# A helical minibinder against a bacterial Knr4/Smi1-like protein

The target, a bacterial Knr4/Smi1-like domain-containing protein, had this sequence: MRNYDFIIENLEHKFYSVSSSSVQEAELELELAFPKELLEFYNEVGCGFIKGSKGNINRLMDPISVRDFRMKEYDYEFYPDIDLYDDLEDELIFFEVDETVLMSIKVTGEDISPIFYNETKIANSLYEFLQLMSKDDNYYLALTKQN

The starting design was this 94-residue minibinder: MLNTLRTILYVLEEWLEDVQENGGDPEIEELIKKIIAIVEKMIRAAEEEGDEGVDPDDVEEVLELMKELVKMSDNKQARLIRVLIKRLERQASH

Backbone model:
């Protein structure tokens, strides 16, 4: 049982409820099950914006946005260079640091799901990712510099 | 449209807070407040009726005001808003 109090207690974040029907609709259309950790977060917290650095939006995407990005529809139909993400077979884009920096979660049947930026694993689990982003929402930059 | 509007609102609320806390330009503060009010109306409409519920006149007004706002500053929030203007314009044309 994960404890998201470190996120819920910070009233500067802006979250919206996630309905079970939106999860079910997205999973049906994607023909994929969302990772267990992501489902737990949707149920216990929701989706939305994690307060961080200026210029970052840190949006944890709702299930329909995750679906829409992968299927290139609605809000993402004209997203620049979206075809660069076509090769993400076992990963879902789920998090927008800003309009151009996107992060993915590995689709797995296990209890924890690694988090990636491009080809770099930036966290071993969604929970760890959220803890790290809460401390420094730019932490991933050092990991991608190979230092 | 709804998620684009929510993102616009988030960025503008962060910008407004920054202006208010740091003694920023009162013209920027007033313009941001005006835009927020219209965006909140648009969000309520989209939540209740989907994108079809959003008044096209509100979309046009928000786009004009945001374009005016980003001429007044070149900070990170203004750069994000420039991207969001283009996204909203594309969504409004479809």
């Amino acid at each position: 049982m994960r404890n998201y109090d470190f996120i819920i207690e910070n009233l500067e974040h802006k979250f919206y409820s996630v309905s079970s029907s939106s999860v079910q609709e997205a999973e049906l259309e994607l023909e994929l099950a969302f990772p267990k950790e992501l489902l737990e977060f949707y149920n216990e917290v929701g989706c939305g914006f994690i307060k961080g650095s200026k210029g970052n939006i840190n949006r944890l995407m709702d299930p329909i946005s995750v679906r829409d990005f992968r299927m290139k529809e609605y809000d993402y139909e004209f997203y620049p260079d979206i075809d660069l993400y076509d090769d993400l077979e076992d990963e879902l884009i789920f998090f927008e640091v800003d309009e151009t920096v996107l992060m993915s979660i590995k689709v797995t049947g296990e209890d924890i799901s690694p988090i990636f930026y491009n080809e770099t694993k930036i966290a071993n689990s969604l929970y760890e990712f959220l803890q790290l982003m809460s401390k420094d929402d730019n932490y991933y930059l050092a990991l991608t510099k190979q230092n | 449209m709804l998620n684009t509007l929510r993102t616009i609102l988030y960025v503008l609320e962060e910008w407004l807070e920054d202006v208010q806390e740091n003694g920023g330009d009162p013209e920027i503060e007033e313009l941001i407040k005006k835009i927020i009010a219209i965006v909140e109306k648009m969000i309520r409409a989209a939540e209740e009726e989907g994108d079809e519920g959003v008044d096209p006149d509100d979309v046009e007004e928000v786009l004009e005001l945001m374009k005016e706002l980003v001429k007044m500053s070149d900070n990170k929030q203004a750069r994000l808003i420039r991207v969001l203007i283009k996204r909203l314009e594309r969504q409004a044309s479809h």

The site consisted mostly of loops. Binder helix 1 lay against target Y16, F49 and I57, with its acidic residues reaching K51 and K54. Binder helix 4 ran past target K54, G55, E99, D75 and F78. Nothing here rests on a binding experiment: every structure and effect was predicted.

## The two contact helices

We began on helix 1 with R6F, which was predicted to be harmful. The binder's arginine had rested against target Y16 and F49, whereas phenylalanine only grazed them. Aromatic neighbours were apparently not reason enough to put a ring here.

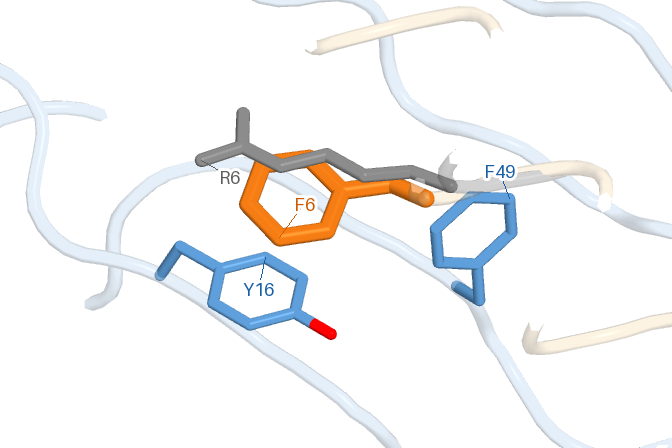
R6F beside target Y16 and F49, with the old side chain in gray, the new one in orange and target residues in blue. Dashes in these pictures mark polar contacts in a single prediction; the text follows the consensus of the predictions, so the two can differ.

With T7L and Y10V, the modelled interface deteriorated sharply. Both original residues had leaned on target F49 and I57, and the variant could not be placed reliably. Losing the broad tyrosine ring may have mattered, but so may crowding by leucine.

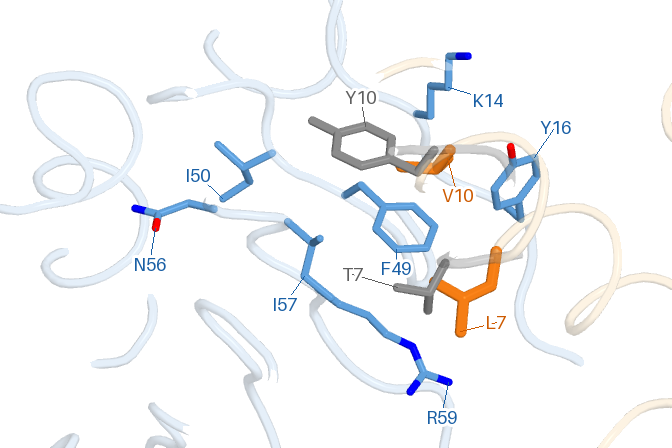
T7L and Y10V near target F49, I57 and their neighbours.

On helix 4, K76R with Q91D was predicted to be very harmful. Binder K76 had lain along target K54 and G55, and Q91 had hydrogen-bonded to target D75. An aspartate might repel D75, though the variant's position was too uncertain to check this.

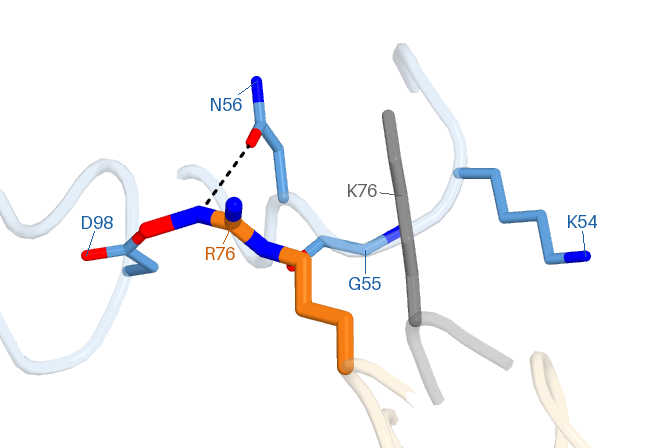
K76R with target K54, G55, N56 and D98.

Combining R6I and R87M also made the modelled interface much worse. It removed the arginine beside target Y16 and F49, along with the one forming a salt bridge to target E99. No dependable binding arrangement emerged, and the two effects could not be separated.

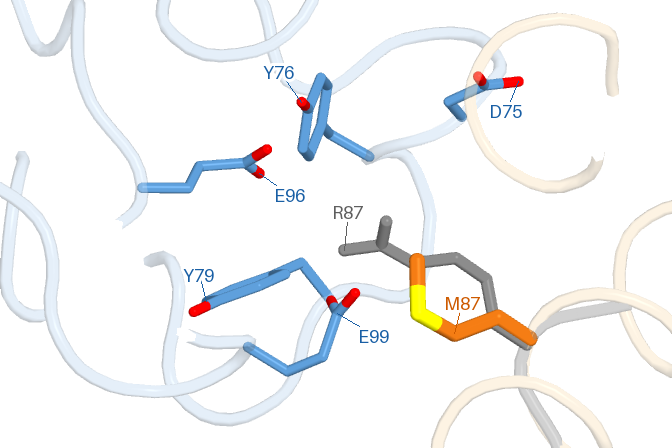
R87M near target D75, Y76, E96 and E99, with the variant laid onto the earlier design's pose.

L84F with R87K was predicted to be harmless, though no real improvement. Phenylalanine touched target E99 as leucine had, while lysine preserved the salt bridge and also met target D75. Keeping a positive charge plausibly suited this acidic patch. The starting sequence remained the best design so far.

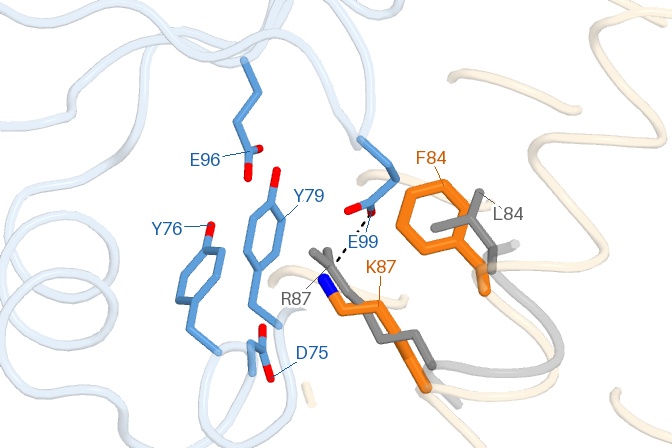
L84F and R87K near target D75, Y76, E96 and E99.

## The start of helix 1 and its surroundings

T4A was predicted to be helpful. Threonine had only brushed target D75, and alanine made no lasting contact. Elsewhere, binder Y10 gained target K14 and L80 gained I57, while N3 eased away from target R59 and R87 lost its bridge to E99. Alanine favours helices, so the benefit may have been indirect. This became the best design so far, and later variants carried A4.

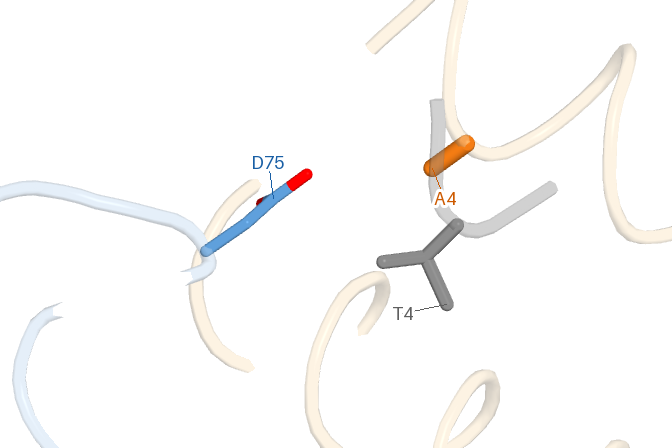
T4A beside target D75.

The modelled interface deteriorated greatly with R6Y and L80I. Tyrosine touched target Y16 and F49, where arginine in the best design so far rested on Y16 alone. Isoleucine, however, scarcely reached target G55, I57 and E99, all of which leucine had contacted. Branching close to the backbone may have fitted that surface poorly.

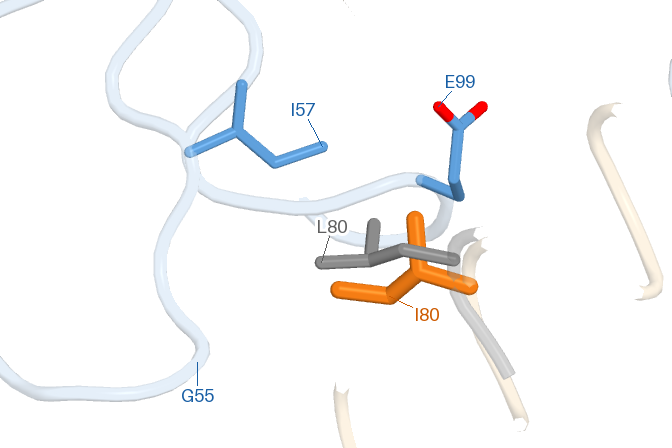
L80I with target G55, I57 and E99.

R6Y alone was also predicted to be very harmful, so the preceding loss could not simply be blamed on isoleucine. This time tyrosine gave up target Y16 and just skimmed F49, and binder L80 lost target E99.

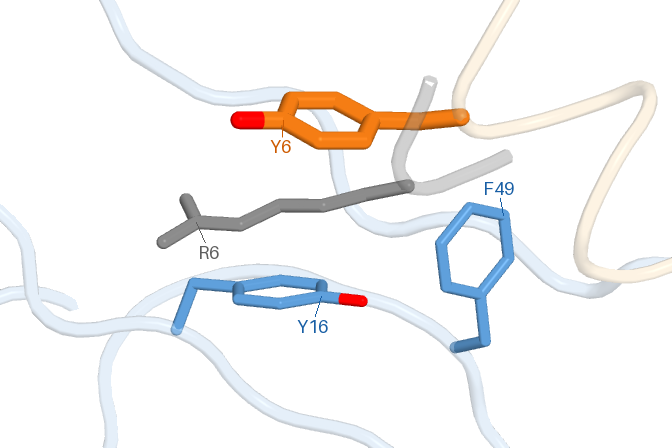
R6Y beside target Y16 and F49.

Reversing the charge with R6E brought another large deterioration in the model. Glutamate left target Y16 and hardly met F49. Binder M1 and N3 gained hydrogen bonds to target D75 and R59, respectively, but L80 lost target E99 and R87 lost D75. The extra hydrogen bonds evidently did not compensate.

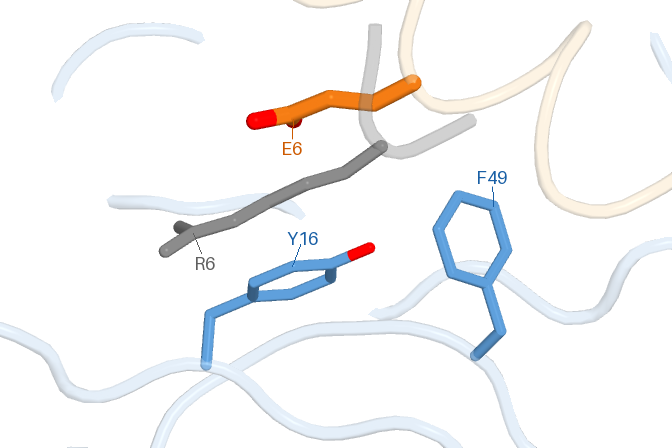
R6E beside target Y16 and F49.

## The acidic patch and the glycine loop

R6I together with R87E was predicted to be severely harmful. Binder R87 had been touching target D75 and bridging to E96, despite the nearby positive charge of target R59. The variant bound in a different orientation, with E87 against target Y16 and I6 lacking any stable partner. Repulsion from the acidic patch may have contributed, although neither mutation was isolated.

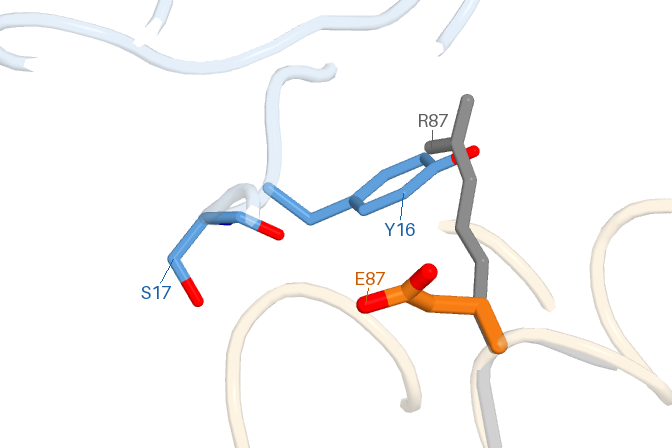
R87E near target Y16 and S17, with the old binder laid onto the new pose.

K76Y made the modelled interface far worse. Lysine had touched target G55, and tyrosine reached both G55 and K54. Binder M1, N3 and R6 gained contacts too, while L80 lost target E99. These changes did not readily explain so large a setback.

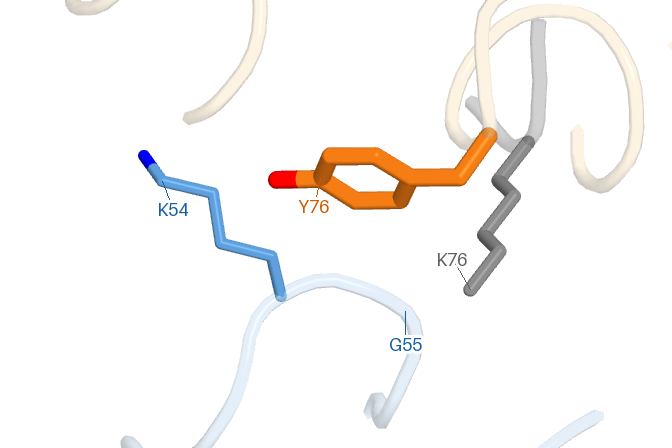
K76Y beside target K54 and G55.

The pair R6P and E13R was predicted to do great harm. Binder R6 had rested on target Y16, E13 had no regular partner, and the variant found no convincing placement. Proline lacks the backbone NH that a helix uses for hydrogen bonding, so distortion of helix 1 was one possible cause.

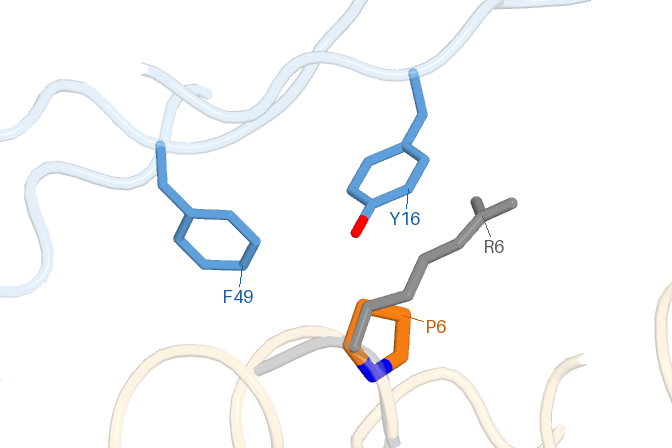
R6P near target Y16 and F49, with the variant laid onto the earlier design's pose.

With L80Q, the modelled interface deteriorated. Glutamine made a hydrogen bond to the backbone of target G55 but surrendered leucine's close fit against G55, I57 and E99. This spot seemed to prefer nonpolar coverage to a polar bond.

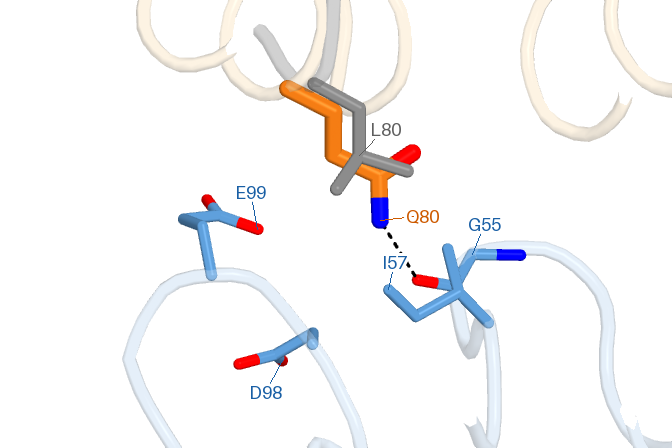
L80Q with target G55, I57, D98 and E99.

## Helix 1 beside the aromatic patch

R6N was predicted to be highly harmful. Where arginine had reached target Y16, the much shorter, neutral asparagine left the whole binder without a well-defined position. Polarity alone was apparently insufficient.

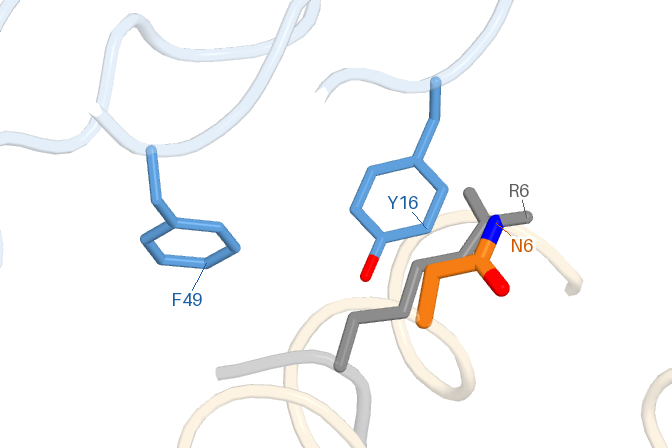
R6N beside target Y16 and F49.

R6M, too, caused a steep decline in the modelled interface. Methionine did keep the contact with target Y16, binder N3 gained a hydrogen bond to target R59, and binder E13 bridged to target K14. The contacts therefore offered no clear explanation. Since aromatic, acidic, short polar and long nonpolar replacements had all fared worse, arginine's combination of reach and positive charge was probably what counted.

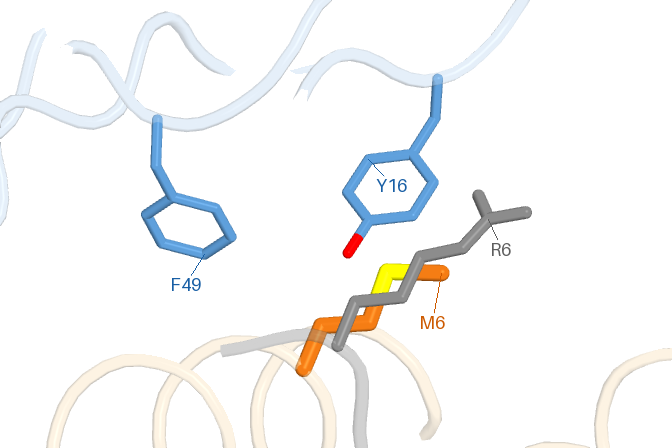
R6M beside target Y16 and F49.

## The polar edges

N3S was predicted to be helpful. Asparagine had hydrogen-bonded to target D62, whereas serine only lightly approached R59, D62, S65 and D75. A smaller residue may have let the helix settle more comfortably, though no new contact accounted for the gain. S3 joined A4 in the best design so far.

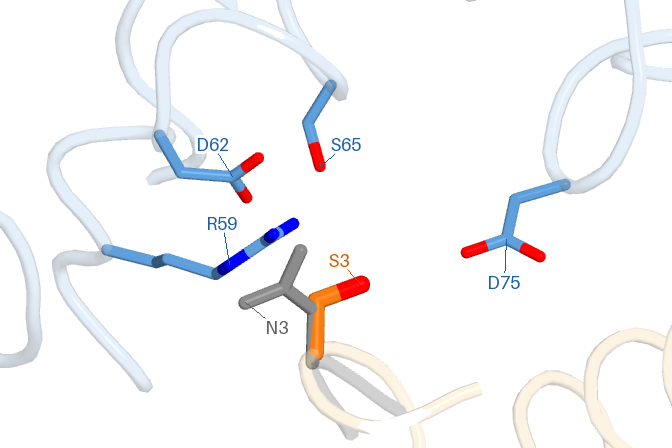
N3S among target R59, D62, S65 and D75.

The modelled interface improved with E14N and Q91N. Glutamate had by then been making only glancing contact with target K51, and asparagine sat against it. N91 preserved the hydrogen bond that glutamine had made to target D75. Shorter side chains may have suited both spots, but neither mutation could be credited alone. Both were carried forward.

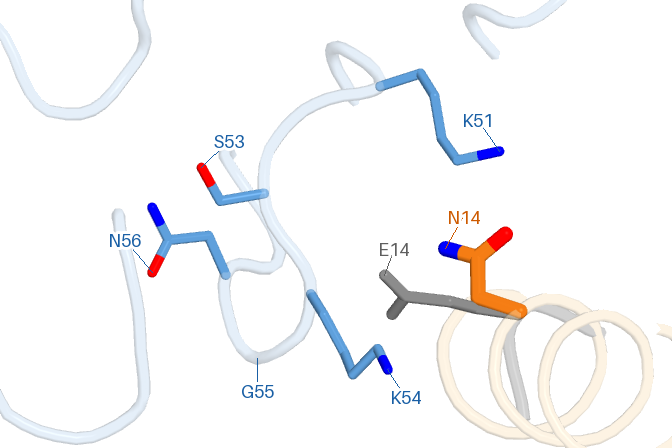
E14N near target K51, K54 and the surrounding loop.

N14S was predicted to be essentially neutral. Serine lost asparagine's contact with target K51, suggesting that this contact contributed little. The best design so far kept N14.

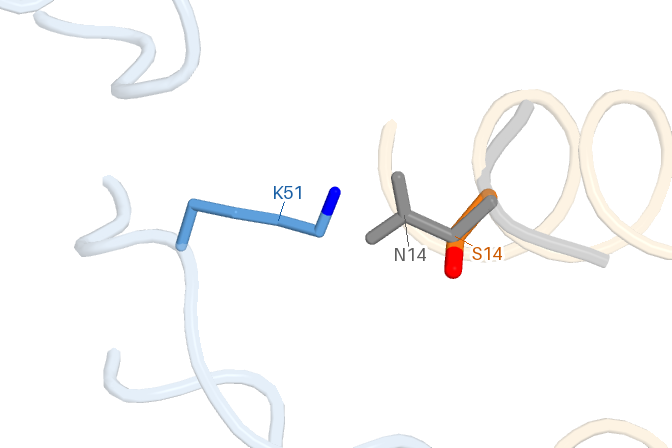
N14S beside target K51.

## The whole interface

The best design overall carried N3S, T4A, E14N and Q91N. Its modelled interface was confidently placed and far better than the starting one.

Its sequence was: MLSALRTILYVLENWLEDVQENGGDPEIEELIKKIIAIVEKMIRAAEEEGDEGVDPDDVEEVLELMKELVKMSDNKQARLIRVLIKRLERNASH

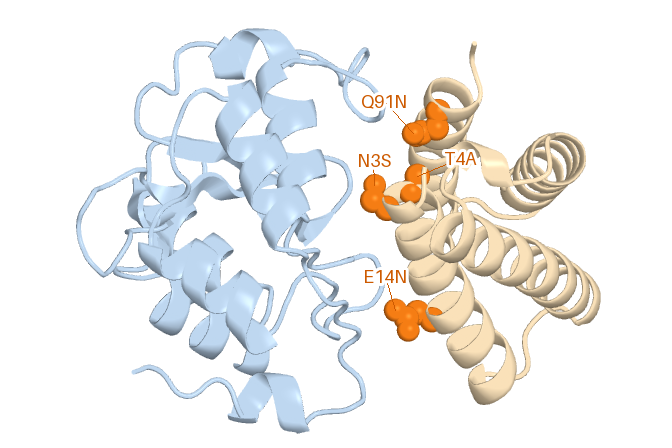
The final complex, with the target in pale blue, the binder in pale orange and side chains that differ from the start as orange spheres.

What did this target want from a binder? On helix 1, the predictions favoured arginine at position 6 against target Y16, and retaining T7 and Y10 over the patch around F49 and I57, although those two were only changed together. Small residues were preferred at positions 3 and 4, with S3 hydrogen-bonding to target D75 in the final model. Asparagine or serine served at position 14. Binder E17 and D18 formed salt bridges with target K51 and K54, but were never varied.

On helix 4, the predictions favoured lysine at 76 beside target G55, leucine at 80 against I57 and E99, a positive side chain at 87 facing the acidic patch, and an amide at 91 to hydrogen-bond with D75. They argued against replacing R6, putting tyrosine at 76 or glutamine at 80, and, less certainly, placing negative charge at 87 or 91.